# An antibody Fv against an Arm DNA-binding domain

An arginine projects from a helical face of our target, an Arm DNA-binding domain-containing protein from Bacteroidota, with hydrophobic side chains on one side and acidic ones on the other. The binder placed against that face was an antibody Fv. Every structure and effect described here was computed rather than measured, each effect resting on a model's assessment of the predicted interface.

Target sequence: MLEKSFGLLYYLKQTKNQKNENRYIYLRITVDGERREISTKRQWISDQWNAQLGRTTGISEEAKELHSYLDLVSVKVYRAKTKLLEDNKPVTAENIKDVLIGKDEKKFHHGSISTS

Starting Fv: VH: QVQLTESGPGLVAPSQSLSITCTVSGFSLTNYEVHWVRQPPGKGLEWLVVIFQHNLKFYNSALKSRLSISKDNSKSQVFLKMNSLQTDDTAMYYCARFASGFYWGQGTTLTVSS VL: DIELTQSPATLSVTPGDSVSLSCRASQSISSDLHWYQQKSHESPRLLIKYASTLASGIPSRFSGSGSGTDFTLSINSVETEDFGMYFCQQSKDVPFTFGGGTKLEIK

Predicted structure:
């Protein structure tokens, strides 16, 4: 019994009544059916996006730079997963997201009594 | 026990290619990234390349045109290839697993000489 | 690329002395800094991970501190087996980079 599932998907955030326009690229992290999403804070025009691959269809310098940036985001996810394994913490989509944003205890931030 | 063992040719003539195999045990290549680092005699450490769990790869930009990396998860092996060797490629070559720091192999010496 | 500057380049001490080795990063690397010992003709050995966490099997006379850009490796009461090279390495960004090293030698 090794791993059940772990997946990354880059996608354009859906808008209700939008055609060919720039949309934000999000990353979906899926672990055993649990998913969490983060914004890459990058945009791409929707008719130049391959939803199956989670990549642009272009070969321009702008497309290459975007793909390099998305690869660096993926690196951070892989390292977050490895950090959880090394710390003997559960590998879940929530825990990975918490490592990525640097706030493992962020859920308790609004209270100064999180020490208990 | 985490172990990494490099196996390479030892001596190679200039302009030839290097192929080095890193055999790992005590961890799975599906869960950990592996790097290659070299150290010329009497000098510091130079990072070369990483291969991640899902085959995402990053190369030292100065050497990218000459380097390739691949792996076989079922054999627990990582492969480094470097083309167009010159005498200044003479170094100790290490594979290393990164997870909260590097765990290093013993290294294998490459000498590039005519 | 993130540069790591180690100082001093060489540190000459007598066994029993306590010493500190410095590593400074060209930009913030949070606590993603690791320390290695390398003795002559050996591969590096992990001493400290994430700036301050002692690696398994490393004597408690070794300790690490710092965050951001300034990091310190301390050896309390140097022993004869401690002489050798010490390297810092950052894991904040690819490419990983190493400091130039500090040689710890007997006075």
């Amino acid at each position: 019994m090794l791993e059940k599932s772990f997946g990354l998907l880059y996608y354009l955030k859906q808008t209700k009544n939008q055609k060919n326009e720039n949309r934000y690229i999000y990353l979906r992290i899926t672990v055993d059916g649990e998913r969490r999403e983060i914004s890459t804070k990058r945009q791409w025009i929707s008719d130049q996006w391959n939803a199956q691959l989670g990549r642009t269809t272009g070969i321009s310098e702008e497309a290459k730079e975007l793909h390099s940036y998305l690869d660096l985001v993926s690196v951070k996810v892989y390292r977050a997963k490895t950090k959880l394994l090394e710390d003997n913490k559960p590998v879940t989509a929530e825990n990975i997201k918490d490592v990525l944003i640097g706030k493992d205890e962020k859920k308790f931030h609004h209270g100064s009594i999180s020490t208990s | 026990q985490v172990q990494l063992t490099e196996s390479g040719p030892g001596l190679v003539a200039p302009s030839q290619s290097l192929s080095i195999t890193c055999t790992v045990s005590g961890f799975s290549l599906t869960n950990y990234e592996v790097h290659w680092v070299r150290q010329p005699p009497g000098k510091g450490l130079e990072w070369l390349v990483v291969i991640f769990q899902h085959n995402l790869k990053f190369y030292n930009s100065a050497l990218k045109s000459r380097l390739s990396i691949s792996k076989d998860n079922s054999k627990s092996q990582v492969f480094l290839k470097m083309n167009s060797l010159q005498t200044d490629d003479t170094a100790m070559y290490y594979c290393a697993r990164f997870a909260s720091g590097f765990y290093w192999g013993q290294g294998t010496t490459l000498t590039v000489s005519s | 690329d993130i540069e790591l500057t180690q100082s001093p380049a060489t540190l000459s001490v007598t066994p029993g002395d306590s010493v500190s080795l410095s590593c400074r990063a060209s930009q913030s690397i949070s606590s993603d800094l690791h320390w290695y010992q390398q003795k002559s003709h050996e591969s590096p050995r992990l001493l400290i991970k994430y700036a301050s966490t002692l690696a398994s099997g490393i004597p408690s006379r070794f300790s690490g501190s710092g965050s951001g850009t300034d990091f310190t490796l301390s050896i309390n009461s140097v022993e004869t087996e401690d002489f050798g090279m010490y390297f810092c390495q950052q894991s904040k960004d690819v490419p990983f980079t190493f400091g130039g090293g500090t040689k710890l030698e007997i006075k």

Numbering is sequential along each chain, rather than by an antibody scheme.

At the start, that arginine, the target's Arg79, formed a salt bridge with heavy-chain Glu33. CDR-H2 covered the target's Asp71, Leu72, Val75 and Tyr78, while CDR-H1 and CDR-H3 met its Thr82, Leu85 and Glu86. Each trial mutated the best design so far, which we will call the template.

## CDR-H1 and its neighbours

The first trial, heavy-chain N31R, underperformed the template in silico by a wide margin. Asn31 had packed against the target's Leu85 and hydrogen-bonded through its backbone to Thr82. With arginine, the complex could not be modelled reliably, so perhaps a long, charged side chain fitted this edge poorly.

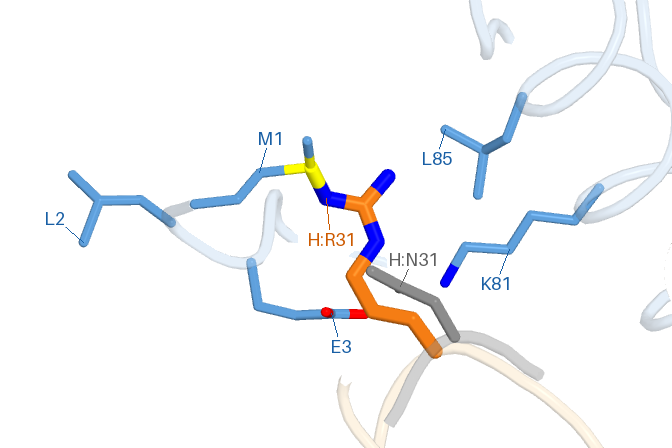
Heavy-chain N31R near the target's Glu3, Lys81 and Leu85, with the old side chain gray, the new one orange and target residues blue. Throughout, dashed lines are the polar contacts of just the one model drawn; a bond that most other predictions lack is treated as absent in the text.

Heavy-chain N31H, paired with light-chain V94Y, underperformed in silico. His31 only grazed the target's Glu3 and Thr82, giving up the asparagine's contacts. Tyr94 improved on the valine's reach, packing against the target's Val75 and hydrogen-bonding to Arg79, but heavy-chain Phe52 lost Arg79. The new contacts apparently did not cover the losses.

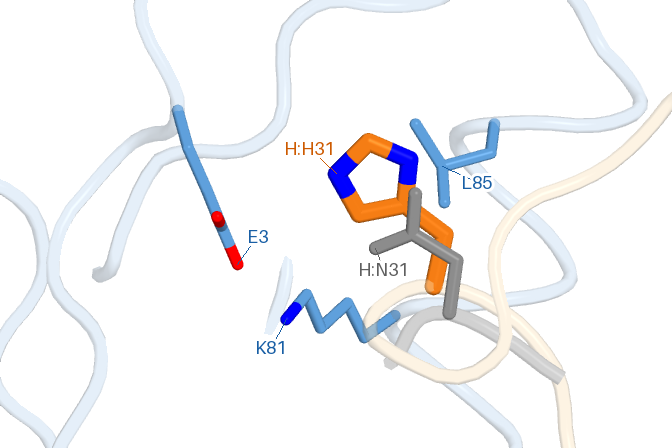
Heavy-chain N31H beside the target's Glu3, Lys81 and Leu85.

With heavy-chain Y32G and F58N, the design underperformed severely in silico, and its placement became uncertain. Tyr32 had packed on the target's Thr82 and Glu86, hydrogen-bonding to the latter, while Phe58 had covered Asp71, Leu72 and Val75. Glycine and asparagine offer far less packing surface, and either loss could have been responsible.

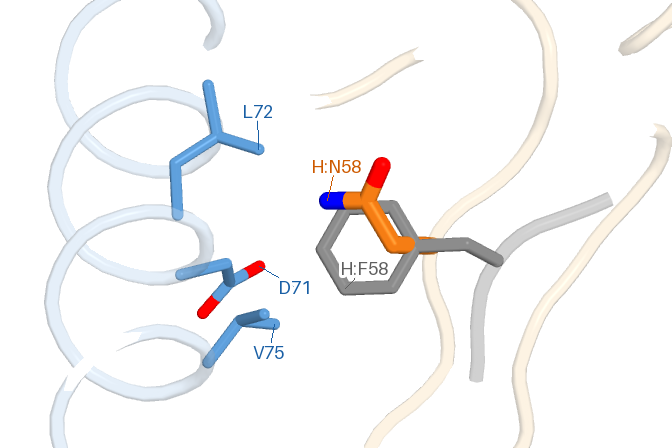
Heavy-chain F58N with the target's Asp71, Leu72 and Val75.

## Around the target's Arg79 and Tyr78

Heavy-chain E33V and F52I also underperformed greatly in silico, leaving no dependable binding mode. Valine could not replace Glu33's salt bridge to the target's Arg79. Isoleucine remained hydrophobic but lacked the flat ring that Phe52 had laid against Val75, Tyr78 and Arg79. Both mutations disturbed the same arginine's surroundings, so their effects could not be separated.

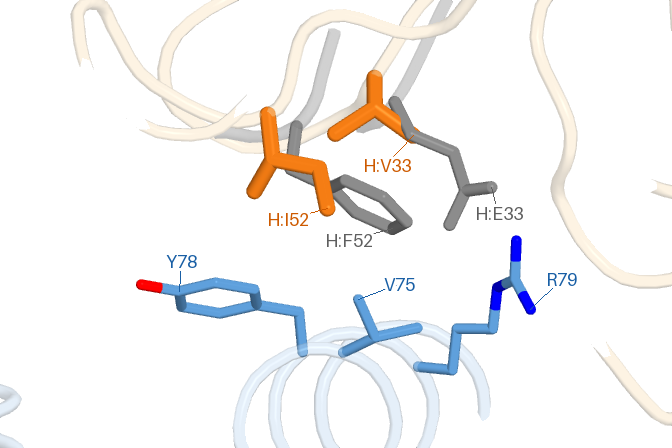
Heavy-chain F52I and E33V, overlaid on the template's pose, with the target's Val75, Tyr78 and Arg79.

Next came heavy-chain L56H with A99P, which underperformed in silico. His56 kept the leucine's packing on the target's Asp71 and Tyr78 and added a hydrogen bond to Tyr78. Pro99 rested on Thr82, whereas alanine had touched Glu86. Meanwhile, heavy-chain Glu33 and Phe52 stopped packing on Arg79, and Gln53 lost its hydrogen bond to Thr82. Proline's rigid backbone may have unsettled the neighbouring loops.

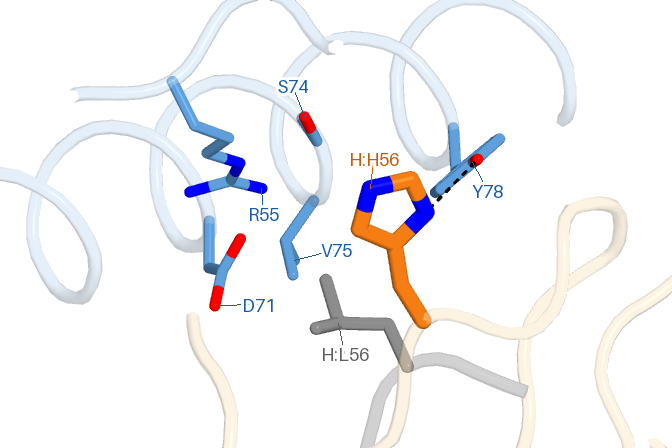
Heavy-chain L56H among the target's Asp71, Ser74, Val75 and Tyr78.

Heavy-chain A99T alone performed on a par with the template in silico. The larger threonine reached the target's Thr82 as well as Glu86. Heavy-chain Gln53 gained a hydrogen bond to the backbone of Tyr78, while Glu33 lost its packing on Arg79. With no net benefit, alanine stayed.

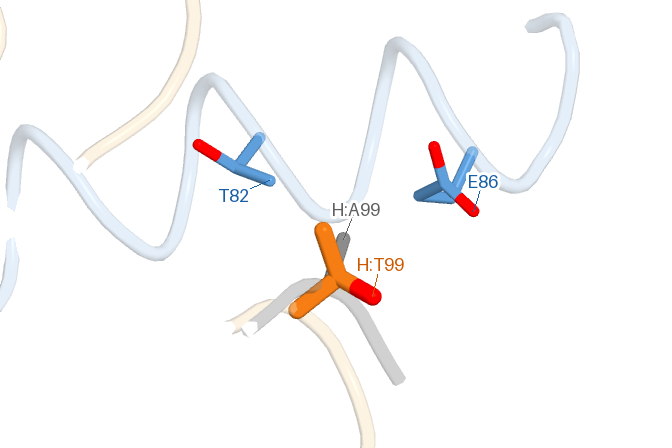
Heavy-chain A99T next to the target's Thr82 and Glu86.

The pairing of heavy-chain Y32V and light-chain F96L underperformed in silico. Val32 made no lasting contact where tyrosine had reached the target's Thr82 and Glu86, and Leu96 merely brushed Arg79, against which phenylalanine had packed. Light-chain Ser91 gained a backbone hydrogen bond to Arg79, but heavy-chain Phe52 slipped off it. The smaller aliphatic groups seemed unable to span the same gaps as rings.

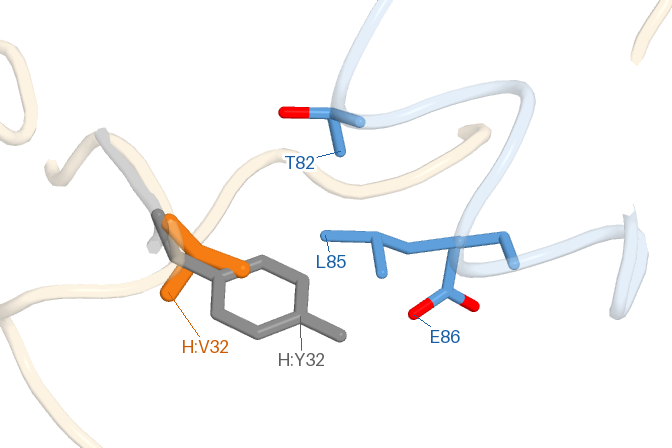
Heavy-chain Y32V facing the target's Thr82, Leu85 and Glu86.

Heavy-chain F58G with light-chain F96Y fell far short, underperforming in silico with no reliable arrangement of the complex. Glycine removed the ring covering the target's Asp71, Leu72 and Val75, while tyrosine added a hydroxyl to a ring that had packed on Arg79. Losing a whole side chain was the more drastic change, though neither was tested alone.

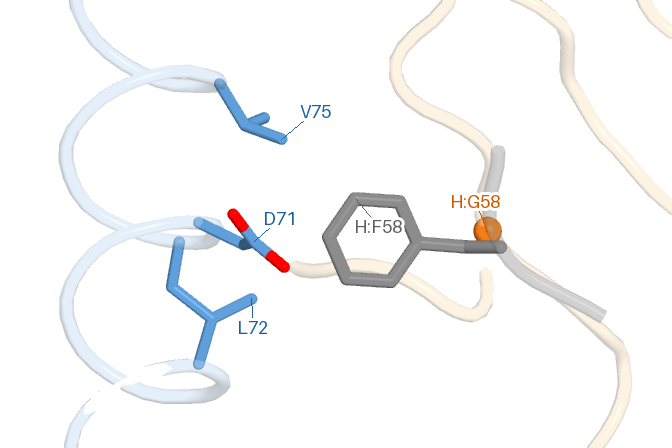
Heavy-chain F58G, overlaid on the template's pose, with the target's Asp71, Leu72 and Val75.

A single added hydroxyl, heavy-chain F98Y, outperformed the template in silico and was carried forward. Phe98 had only skimmed the target's Thr82, and Tyr98 lightly touched both Thr82 and Arg79. Elsewhere, heavy-chain Thr30 gained a hydrogen bond to Glu3, and Glu33 lost its packing on Arg79 while keeping the salt bridge. These small changes did not clearly explain the gain.

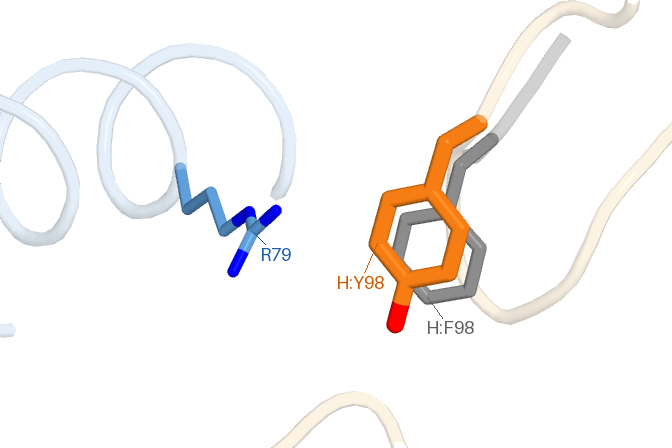
Heavy-chain F98Y near the target's Arg79.

The same substitution in CDR-H2, heavy-chain F52Y, underperformed the new template in silico. Tyr52 still packed on the target's Val75 and Tyr78 but no longer on Arg79. This more closely packed position probably had little room for a hydroxyl.

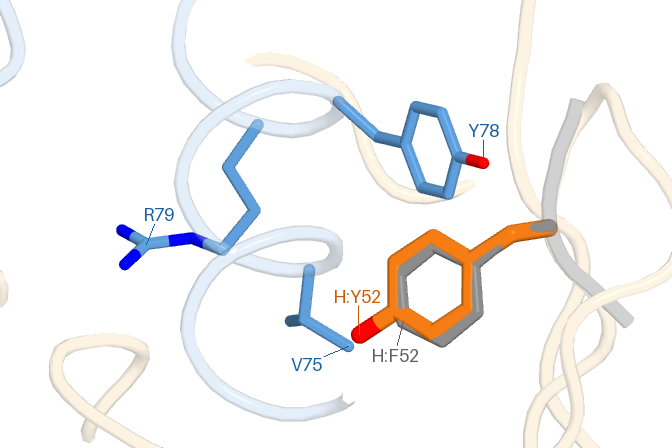
Heavy-chain F52Y against the target's Val75, Tyr78 and Arg79.

Heavy-chain H54F together with light-chain K92Y outperformed the template in silico, and both were kept. His54 had packed on the target's Phe6 and Tyr78 and hydrogen-bonded to the Phe6 backbone. In a shifted pose, Phe54 lay along Ser74, Val75 and Tyr78, a surface plausibly suited to a nonpolar ring. Heavy-chain Thr30 and Asn31 lost their hydrogen bonds, and Phe52 left Tyr78. Neither Lys92 nor Tyr92 held a stable contact, but an indirect contribution remained possible.

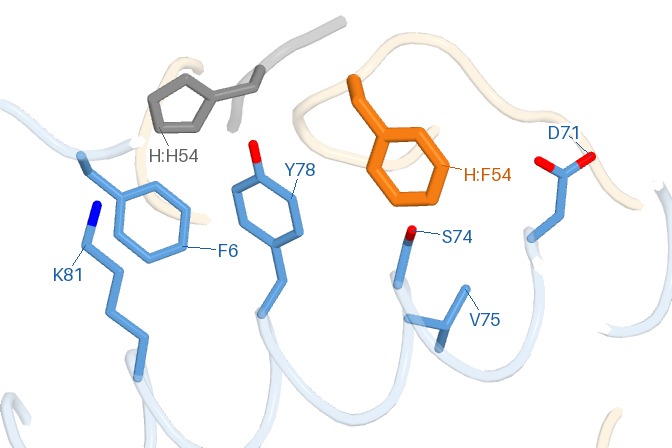
Heavy-chain H54F with the target's Phe6, Ser74, Val75 and Tyr78.

Heavy-chain E33Q and light-chain F96Q underperformed heavily in silico, and the complex lost any well-defined pose. Glutamine preserved roughly the shape of Glu33 but not the charge behind its salt bridge to the target's Arg79. Replacing Phe96 also removed the ring packed against that arginine, which thus lost both kinds of partner at once.

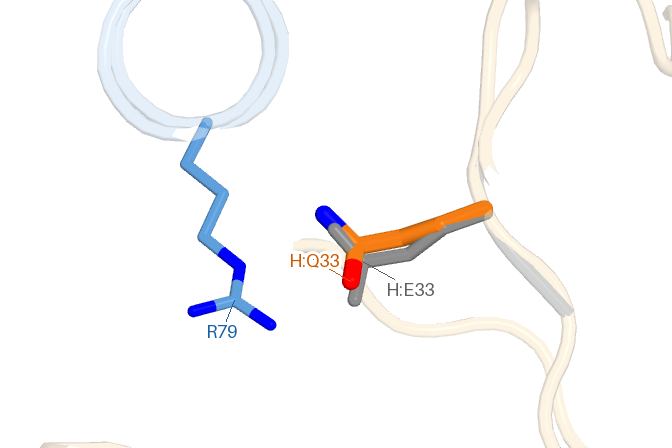
Heavy-chain E33Q, overlaid on the template's pose, opposite the target's Arg79.

## The target's Glu86 and the adjoining helix surface

Heavy-chain Y32D plus R97W underperformed by a long way in silico, again without a trustworthy pose. Tyr32 had packed on and hydrogen-bonded to the target's Glu86, and Arg97 had formed a salt bridge with it. The mutations removed that positive partner and put a negative charge nearby, a combination likely to repel the glutamate.

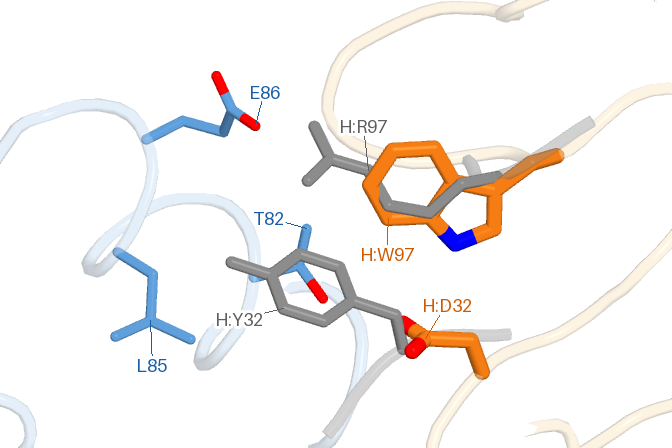
Heavy-chain Y32D and R97W near the target's Thr82, Leu85 and Glu86.

On its own, heavy-chain Y32E was enough to underperform sharply in silico. Glu32 lost the tyrosine's contacts with the target's Glu86 and only grazed Thr82. The pose shifted, bringing heavy-chain Tyr98 onto Arg79, and heavy-chain Ser100 and light-chain Lys49 to Glu86, without rescuing the design. Loss of the ring and repulsion between acids probably both contributed.

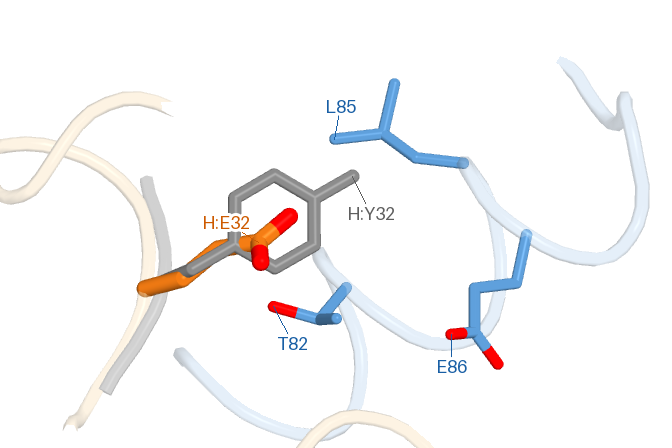
Heavy-chain Y32E beside the target's Thr82, Leu85 and Glu86.

Heavy-chain E33Q returned, now with heavy-chain F54S, and underperformed badly in silico. No convincing pose emerged. The charge opposite the target's Arg79 was gone, and serine was too small to cover Ser74, Val75 and Tyr78 as Phe54 had. Every variant lacking Glu33 fared very poorly, though each carried another mutation too.

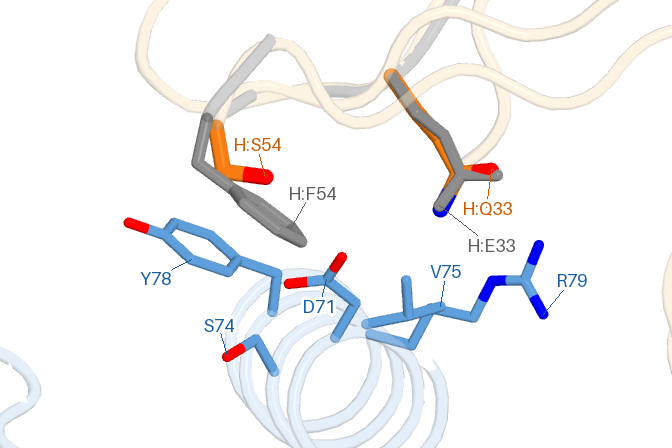
Heavy-chain F54S and E33Q, overlaid on the template's pose, with the target's Ser74, Val75, Tyr78 and Arg79.

Combining heavy-chain R97N with light-chain S91Y gave a design that underperformed markedly in silico and sat in a different pose. Tyr91 packed on the target's Arg79 and hydrogen-bonded to it through the backbone, where serine had made only glancing contact. The short, neutral Asn97, however, lost the salt bridge to Glu86. The extra contact at one charged residue apparently could not compensate at the other.

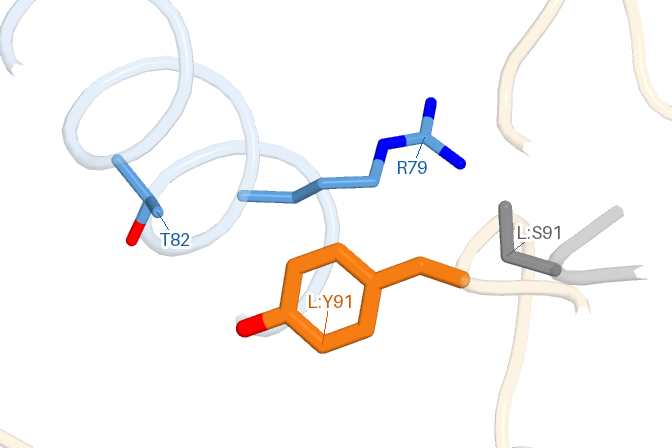
Light-chain S91Y near the target's Arg79 and Thr82.

Heavy-chain Q53L and light-chain S31D underperformed in silico. Leu53 packed on the target's Tyr78 just as glutamine had, and light-chain position 31 stayed out of steady contact. As the pose shifted, heavy-chain Tyr98 packed on Arg79 and light-chain Tyr50 on Lys83, while heavy-chain Tyr32 lost its hydrogen bond to Glu86. The mutated residues' own contacts offered no explanation.

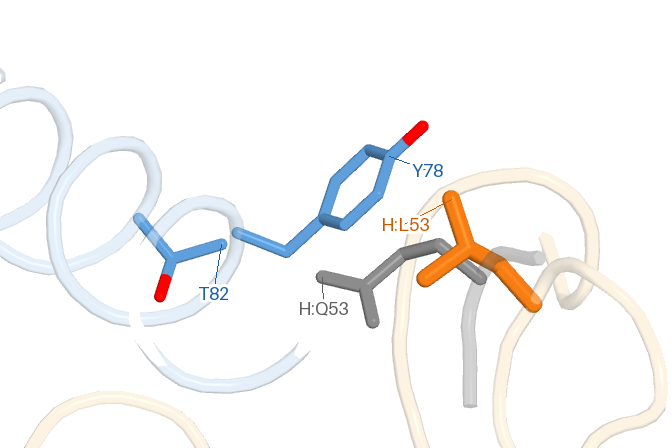
Heavy-chain Q53L with the target's Tyr78 and Thr82.

Heavy-chain Y32F with Y103R outperformed the template in silico, and both mutations were retained. Phe32 gave up the tyrosine's contacts with the target's Glu86 and packed on Thr82 and Leu85. Arg103 formed a salt bridge with Glu86, where Tyr103 had made no persistent contact. Heavy-chain Ser100 also packed on Glu86, light-chain Tyr50 met Lys83, and light-chain Lys49 paired with Asp87. The mutations may have divided the work, with a ring for nonpolar surface and a cation for the acid, but neither was tried separately.

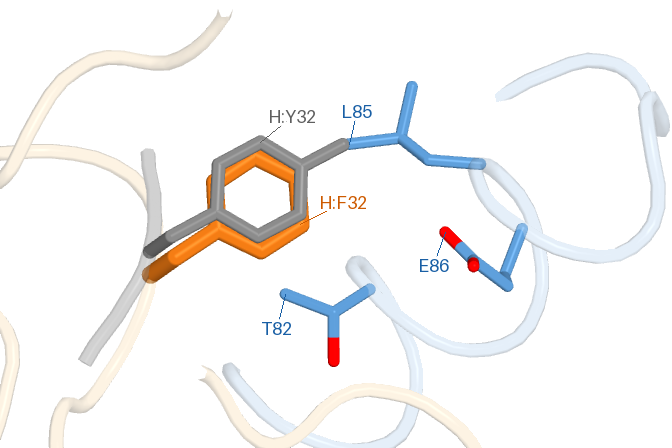
Heavy-chain Y32F against the target's Thr82, Leu85 and Glu86.

## The whole interface

The best design carried heavy-chain Y32F, H54F, F98Y and Y103R, plus light-chain K92Y. It greatly outperformed the starting Fv in silico, with a confidently modelled interface. Here, light-chain Tyr92 also packed on the target's His109, and heavy-chain Asn31 hydrogen-bonded to Glu3.

Final Fv: VH: QVQLTESGPGLVAPSQSLSITCTVSGFSLTNFEVHWVRQPPGKGLEWLVVIFQFNLKFYNSALKSRLSISKDNSKSQVFLKMNSLQTDDTAMYYCARYASGFRWGQGTTLTVSS VL: DIELTQSPATLSVTPGDSVSLSCRASQSISSDLHWYQQKSHESPRLLIKYASTLASGIPSRFSGSGSGTDFTLSINSVETEDFGMYFCQQSYDVPFTFGGGTKLEIK

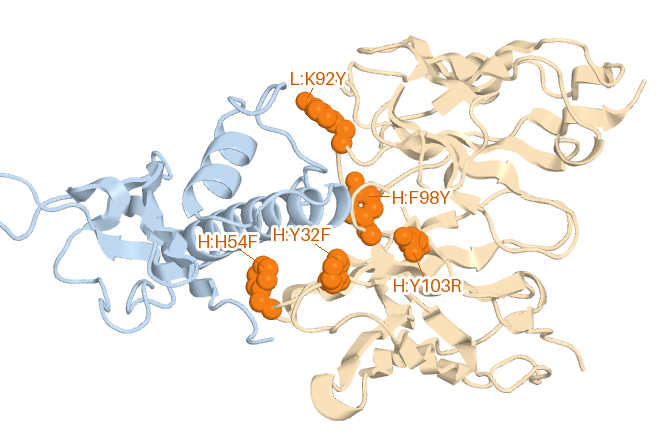
The whole final complex, with the target pale blue, the binder pale orange and side chains that differ from the start as orange spheres.

The predictions favored complementary charges at both of the target's main charged sites. Arg79 was best met by an acid, heavy-chain Glu33, flanked by phenylalanines at heavy-chain 52 and light-chain 96. Glu86 was best met by arginines at heavy-chain 97 and 103, with light-chain Lys49 serving the adjacent Asp87.

Around those charges, they favored aromatic packing: heavy-chain Phe54 and Phe58 along the target's Leu72 to Tyr78 stretch, and heavy-chain Phe32 over Thr82 and Leu85. Heavy-chain 98 preferred tyrosine to phenylalanine, and 99 accepted alanine or threonine.

The clearest things to avoid, each shown by a lone mutation, were arginine at heavy-chain 31, an acid at 32 and a hydroxyl on the ring at 52. Paired mutations also argued, less directly, against shrinking the interface rings or neutralizing heavy-chain Glu33 or Arg97.